The target is pyridoxamine 5'-phosphate oxidase, an enzyme of vitamin B6 metabolism. The site is a mostly helical surface where hydrophobic side chains lie among lysines and arginines.

Target sequence: MDLVIDWRTIRKHFNKSFASNFYVSIASVDVNNNPTVTPIGSLFLNDNPTGFYFEKFPSKLPVHATTNKNICILGVNSNRLFWIKSLFKEKFDTPPAIKLYGVLGEKRKATQKEIERLNRRMKRTNALKGNAYLWKKMDYVRVITFTRVEKINLGKMTSNI

Starting minibinder, 80 residues: GPEEEEARFRAKMERLFDEYYDVMDKINDSESAPEPDPADIARAEELAAQIVETLYSNLEKTGSPFVLFFYILFTSYLNN

Computed backbone of the complex, before any changes:
């Protein structure tokens, strides 16, 4: 899998990951070289190999970036129907999970288009009543530049992809 | 023969699951439209019914524990 050639497929995978999960997992490294994982529900991928997420509350992720900007994002397609059909077929037609590697960039004011993308995602998940509190007044984003991608290997079921 | 019938059943189920997944993916695509297309919803309901009917018919004929497992799994999915 190639970051640039397969970018549209990667975006599609992460859209499925968000449709089936509330968040992705972002791995980062603290000043003592200890790994940590931060759940992020507001990650969006652009038409090029870049992305952003909304930053409102204090978190360890931007603090870690002051000494090590490298991150890894794990997106899992947890869609129940995808797993039912894949188990029945005894193979995956598309990757069940993808890792995106990248570097954290600057914090900046969100564009109106970026806010609209968040609002569309929130509307589809509006049955989760707590979302109004979390997503209200999301004015700032953190930019991400992606550098490489890896598919997760699940043995024989992923051998055809 | 029984081997050929099993192969036809497997091929039909794989086709139905793939079609159903593709329609549901379109229905759940929040970035494409504010609401799902009613035609897609109707197609999804038709495909779900065909999956259930195909699993049940095979289970009734064969008693397969494999088919029973997926019948329960899929009907549970539909009831959520």
């Amino acid at each position: 899998m190639d970051l640039v050639i397969d970018w549209r497929t990667i975006r599609k995978h992460f859209n499925k990951s968000f449709a089936s999960n509330f968040y992705v997992s972002i791995a980062s490294v603290d000043v003592n070289n200890n790994p940590t994982v931060t759940p992020i529900g507001s990650l969006f991928l652009n038409d090029n190999p870049t992305g952003f997420y909304f930053e409102k509350f204090p978190s360890k992720l931007p603090v870690h970036a002051t000494t090590n900007k490298n991150i890894c994002i794990l997106g899992v397609n947890s869609n129940r129907l995808f797993w039912i059909k894949s188990l029945f077929k005894e193979k995956f037609d598309t990757p069940p999970a993808i890792k995106l590697y990248g570097v954290l960039g600057e914090k900046r004011k969100a564009t109106q288009k970026e806010i609209e993308r968040l609002n569309r995602r929130m509307k589809r998940t509006n049955a989760l009543k707590g979302n109004a509190y979390l997503w209200k007044k999301m004015d700032y984003v953190r930019v991400i530049t992606f550098t490489r991608v890896e598919k997760i290997n699940l043995g024989k079921m992923t051998s055809n992809i | 023969g029984p081997e050929e019938e099993e192969a036809r059943f497997r091929a039909k189920m794989e086709r139905l699951f793939d079609e159903y997944y593709d329609v549901m993916d379109k229905i759940n695509d929040s970035e494409s439209a504010p609401e799902p297309d009613p035609a897609d919803i109707a197609r999804a309901e038709e495909l779900a019914a065909q999956i259930v009917e195909t699993l049940y018919s095979n289970l009734e004929k064969t008693g397969s524990p494999f088919v029973l497992f997926f019948y329960i799994l899929f009907t549970s999915y539909l009831n959520n």

All structures and binding outcomes here are computed predictions, not measurements. Each round mutates the current lead, initially the starting design. Mutations always belong to the binder, and the residues they touch belong to the target.

## Round 1

Problem: Loop residue S30 touches target R124, E60 in helix 2 has no stable contact, and F66 in helix 3 rests on F88. Does S30L+E60V+F66R weaken or strengthen binding?

Solution: It greatly weakens predicted binding. No reliable pose emerges, so contacts cannot explain why. Placing a charge against hydrophobic F88 is one suspect.

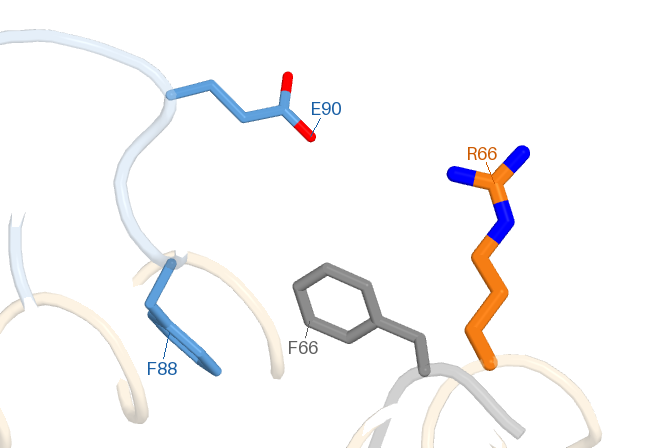
F66R, overlaid on the earlier pose near target F88 and E90, with the old side chain gray, the new orange and target residues blue. The close-ups each come from a single predicted structure, whose polar contacts are dashed; only those that persist from model to model count as bonds in the text.

## Round 2

Problem: In helix 1, Y21 contacts L81, F82 and K85, while N28 makes a backbone hydrogen bond to R124. Loop residue E31 grazes N15 and R117. Is Y21M+N28Y+E31D affinity-enhancing, affinity-reducing or neutral?

Solution: Affinity-reducing, as modelled. M21 keeps the same partners and D31 forms a salt bridge with R117, but Y28 loses the hydrogen bond and binder E14 leaves F88. These losses may outweigh the bridge.

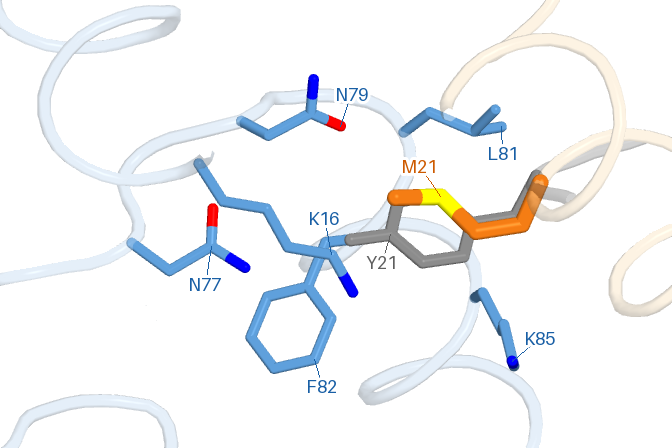
Y21M beside target L81, F82 and K85.

## Round 3

Problem: N28 bonds to R124, loop residue A33 has no stable partner, and Y77 in helix 3 covers R80, L81 and I84. What verdict describes the binding consequence of N28Y+A33S+Y77H?

Solution: Decline, by prediction. S33 hydrogen-bonds to R124, but Y28 only brushes it and H77 retains just I84. Reduced hydrophobic coverage could be responsible, as could the recurring N28Y.

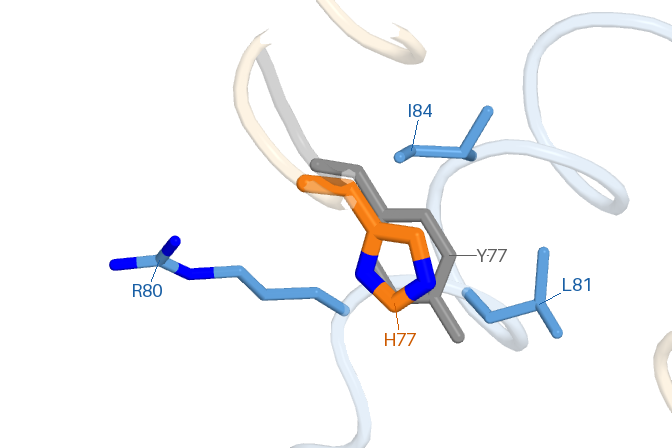
Y77H beside target R80, L81 and I84.

## Round 4

Problem: In helix 1, M13 touches F88 and F17 lies against I84, K85 and F88. S30 contacts R124. Would M13F+F17Y+S30A be a stronger or weaker candidate?

Solution: Much weaker, the prediction suggests. There is no dependable pose to inspect, though a bulky ring at 13 or a hydroxyl at 17 might disrupt packing around F88.

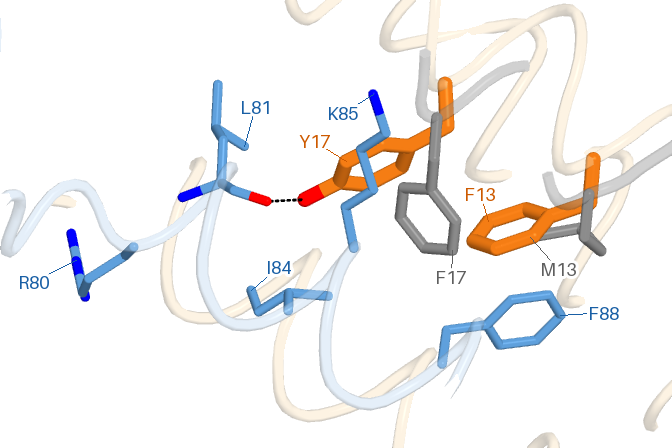
F17Y and M13F near target I84, K85 and F88.

## Round 5

Problem: M13 touches F88, E60 has no stable contact, and S76 in helix 3 grazes R80. Does M13A+E60V+S76D give the target a stronger partner than the current lead?

Solution: Yes, a stronger predicted partner, and all three mutations carry forward. D76 forms a salt bridge with R80, A13 still touches F88, and V60 remains unengaged. Binder L55 now reaches F88, and D18 rests against K89. Charge pairing and extra room for F88 are plausible contributors.

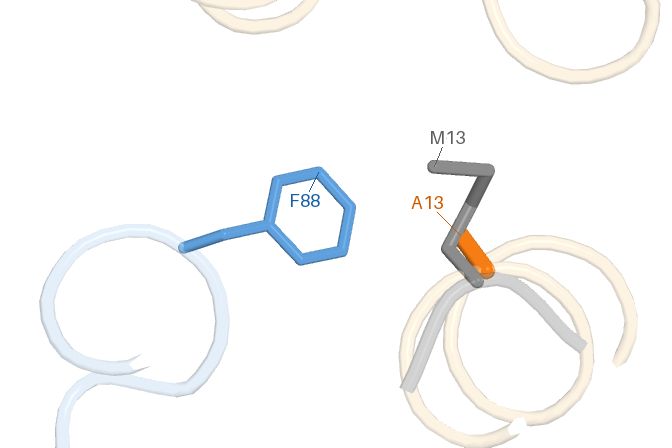
M13A beside target F88.

## Round 6

Problem: F9 in helix 1 contacts F88, and F70 in helix 3 contacts L87 and F88. Does F9K+F70L weaken or strengthen binding?

Solution: It weakens computed binding. K9 disengages, L70 keeps only F88, and binder F66 shifts from F88 to L87. The hydrophobic enclosure of F88 probably loosens.

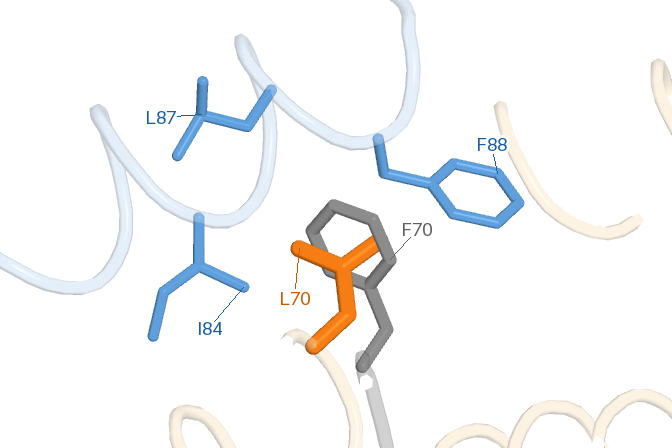
F70L near target I84, L87 and F88.

## Round 7

Problem: E14 in helix 1 touches F88 and K89. Y21 contacts L81, F82 and K85 and hydrogen-bonds to N77. E31 now pairs with R117, and F70 covers L87 and F88. How would you classify the effect of E14Y+Y21W+E31I+F70I on affinity?

Solution: It is predicted to be affinity-reducing. Y14 keeps its partners and W21 adds K16 and N79, but the N77 bond, R117 bridge and L87 contact disappear. Added bulk apparently fails to compensate.

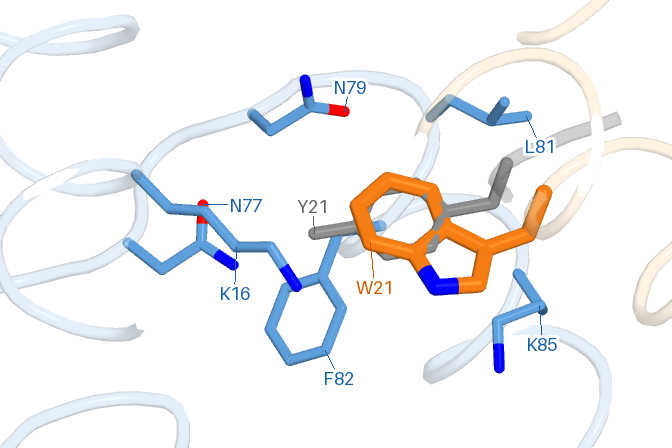
Y21W among target K16, N77, L81 and F82.

## Round 8

Problem: E14 lies against F88 and K89, while L55 in helix 2 touches F88. What does E14W+L55Y mean for binding?

Solution: Decline, and the predicted drop is steep. The complex has no trustworthy pose, so crowding of F88 by two larger rings is only a guess.

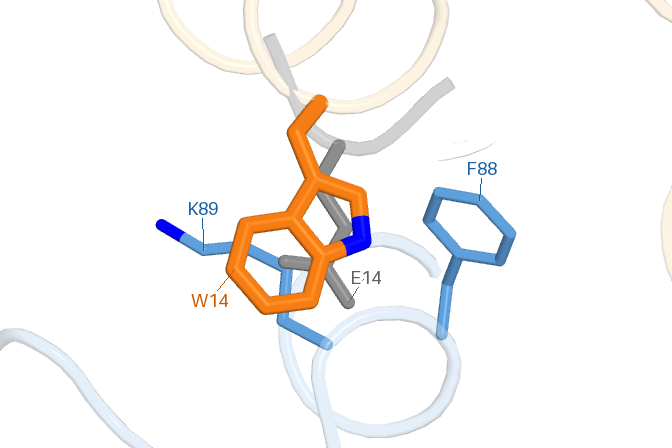
E14W beside target F88 and K89.

## Round 9

Problem: F17 contacts I84, K85 and F88, and F70 contacts L87 and F88. D76 pairs with target R80, which the binder's terminal N80 grazes. Would F17S+F70I+D76E+N80E be a stronger or weaker candidate?

Solution: Far weaker, as modelled. S17 merely brushes K85, I70 keeps only F88, and E80 takes over the salt bridge as E76 withdraws. Losing the F17 ring is probably the main cost.

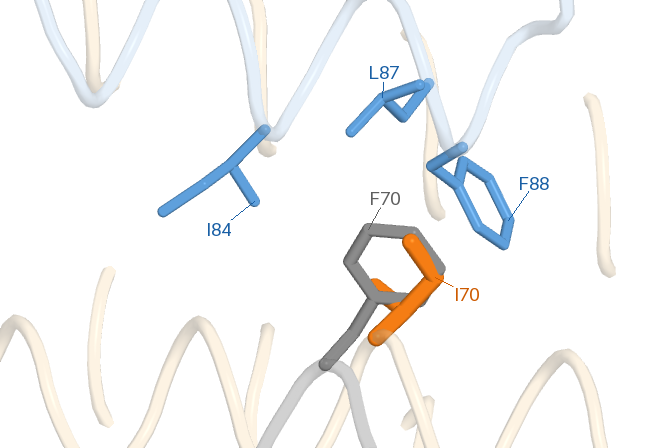
F70I near target I84, L87 and F88.

## Round 10

Problem: F17 spans I84, K85 and F88, while L73 in helix 3 touches I84. Does F17A+L73F make a stronger partner than the current lead?

Solution: No, it is predicted to be much weaker. F73 keeps I84, but A17 scarcely reaches K85, and a new bridge from binder R10 to E90 brings no rescue. This second truncation again suggests that position 17 needs its hydrophobic bulk.

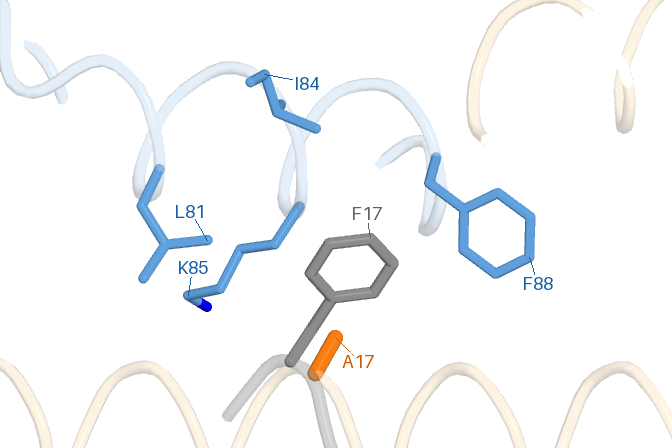
F17A near target I84, K85 and F88.

## Round 11

Problem: R10 in helix 1 hydrogen-bonds to the backbone of F88, A13 touches F88, and F74 in helix 3 meets L81. Does R10V+A13K+F74H weaken or strengthen binding?

Solution: It sharply weakens predicted binding, leaving no reliable contacts to interpret. Valine cannot supply arginine's side-chain hydrogen bond, and lysine and histidine may suit these hydrophobic neighbours poorly.

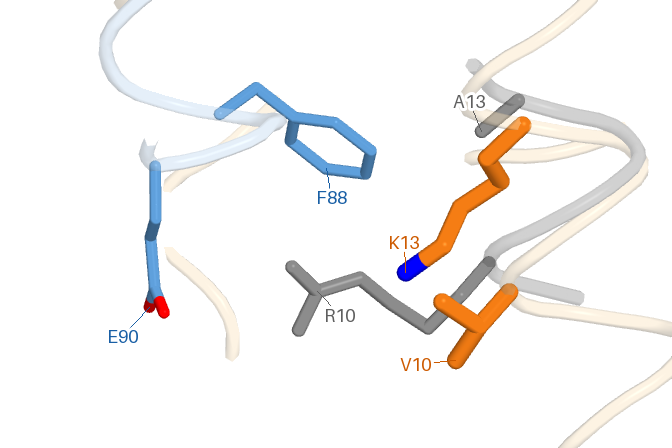
R10V and A13K, overlaid on the earlier pose near target F88 and E90.

## Round 12

Problem: In the loop, S30 now only grazes R120, R121 and R124, and P34 grazes K123. Is S30L+P34L affinity-enhancing, affinity-reducing or neutral?

Solution: Affinity-enhancing, by prediction, and it becomes the current lead. L30 nestles against F18, A19, R124 and T125, binder D29 hydrogen-bonds to N15, and L34 only brushes R124. L30 likely fills a second hydrophobic patch. With S30L and E60V both accepted, suspicion for round 1 falls on F66R.

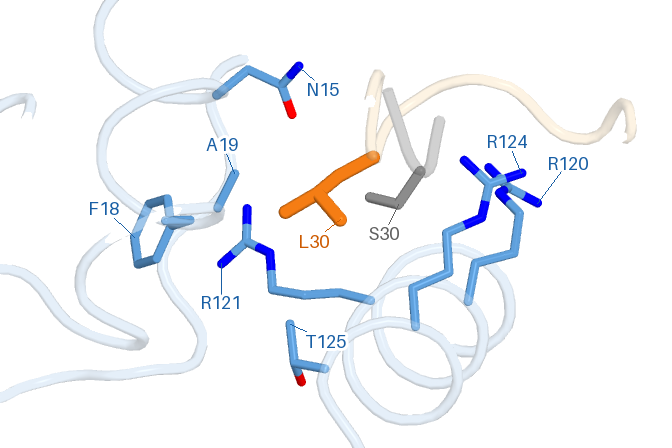
S30L among target F18, A19, R124 and T125.

## Round 13

Problem: Y20 in helix 1 touches L81, loop residue S32 makes a backbone hydrogen bond to R124, and N80 grazes R80. Which word sums up the effect of Y20F+S32W+N80W?

Solution: Decline, a large one in computed binding. F20 keeps L81, W32 leans on R120 and R124, and W80 meets R80. However, positions 29 and 32 lose their hydrogen bonds and L30 leaves F18, suggesting that W32 displaces the loop.

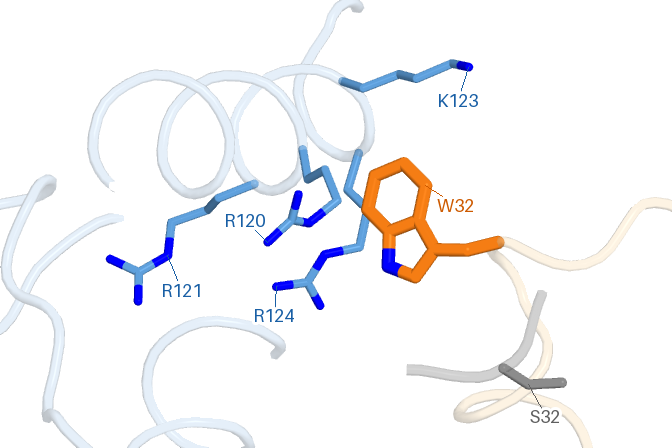
S32W near target R120 and R124, with the old binder overlaid on the new pose.

## Round 14

Problem: A33 lightly touches R120, and E45 in helix 2 has no lasting contact. Would A33P+E45A be a stronger or weaker candidate?

Solution: Neither; it seems equivalent in the prediction, and the current lead stays. Contacts at both positions are unchanged, consistent with their lying outside the main interface.

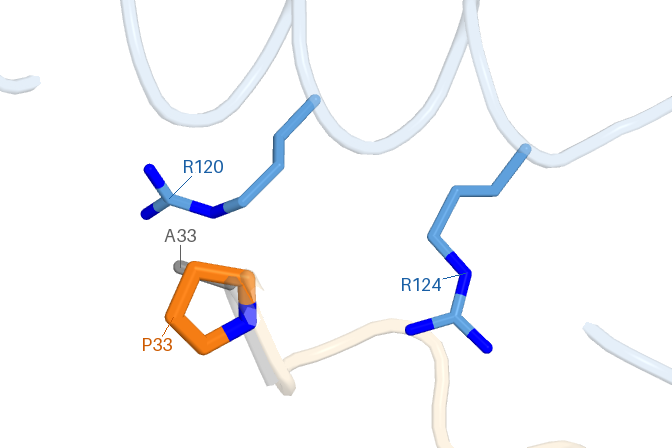
A33P near target R120 and R124.

## Round 15

Problem: Y20 touches L81, A33 grazes R120, Y56 in helix 2 has no stable partner, and F70 now covers I84, L87 and F88. Does Y20R+A33P+Y56K+F70I give the target a stronger partner?

Solution: Yes, a stronger one as modelled, and all four mutations carry forward. R20 keeps L81, P33 still grazes R120, K56 stays unengaged, and I70 holds L87 and F88. Binder M24 and L55 lose their packing, so the contacts do not explain the gain. Still, F70I is tolerated here, where it retains the L87 contact missing in rounds 7 and 9.

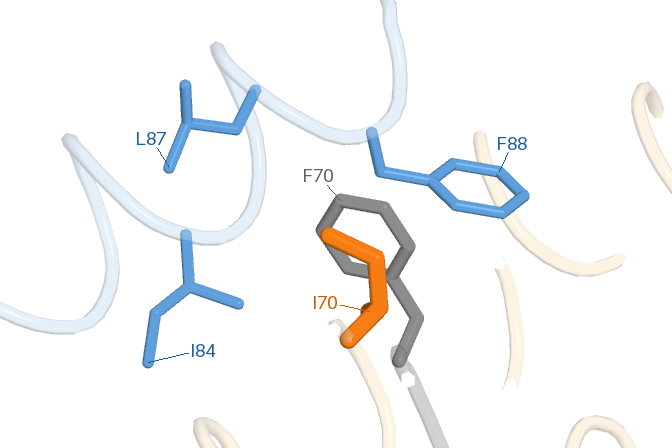
F70I beside target I84, L87 and F88.

## Round 16

Problem: D18 in helix 1 bridges to K85 and K89, close to like-charged D93. L30 contacts F18, A19, R121, R124 and T125, E31 pairs with R117, and P33 grazes R120. Does D18W+L30E+E31D+P33Y weaken or strengthen binding?

Solution: It greatly weakens predicted binding. W18, D31 and Y33 make only glancing contacts, while E30 trades its packing for a bridge to R121. That bridge probably cannot replace the lost charge pairs and hydrophobic anchor.

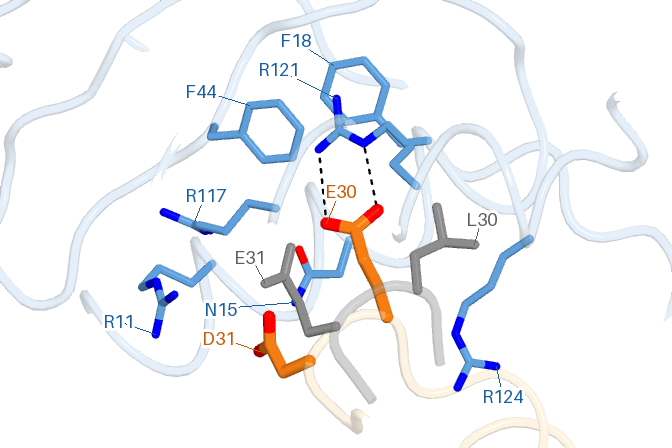
L30E and E31D near target F18, R117, R121 and R124.

## What the target wants

The best design comes from round 15. It carries M13A+Y20R+S30L+A33P+P34L+Y56K+E60V+F70I+S76D and is predicted to bind far better than the start.

Final sequence: GPEEEEARFRAKAERLFDERYDVMDKINDLESPLEPDPADIARAEELAAQIVETLKSNLVKTGSPFVLFIYILFTDYLNN

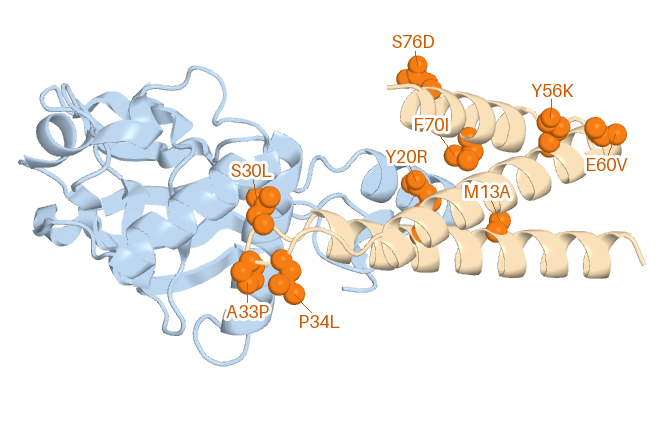
The final complex, with the target pale blue, the binder pale orange and side chains that differ from the start as orange spheres.

The predictions favor a hydrophobic face on helices 1 and 3 covering target L81, I84, L87 and F88. It uses aromatic residues at binder positions 9, 17, 21, 66, 74 and 77, a small residue at 13, and nonpolar residues at 70 and 73. A leucine at 30 supplies a second anchor near target F18 and A19.

Around these patches, they favor acidic side chains facing basic ones: binder D18 with K85 and K89, E31 with R117, and D76 with R80. Hydrogen bonds from binder R10 to the F88 backbone, and from the loop to R124, complete the interface.

The predictions disfavor variants that shrink F17, add bulky rings or positive charges around target F88, put tryptophan at 32, or make position 30 acidic. Because every round combines mutations, these single-position preferences remain inferences.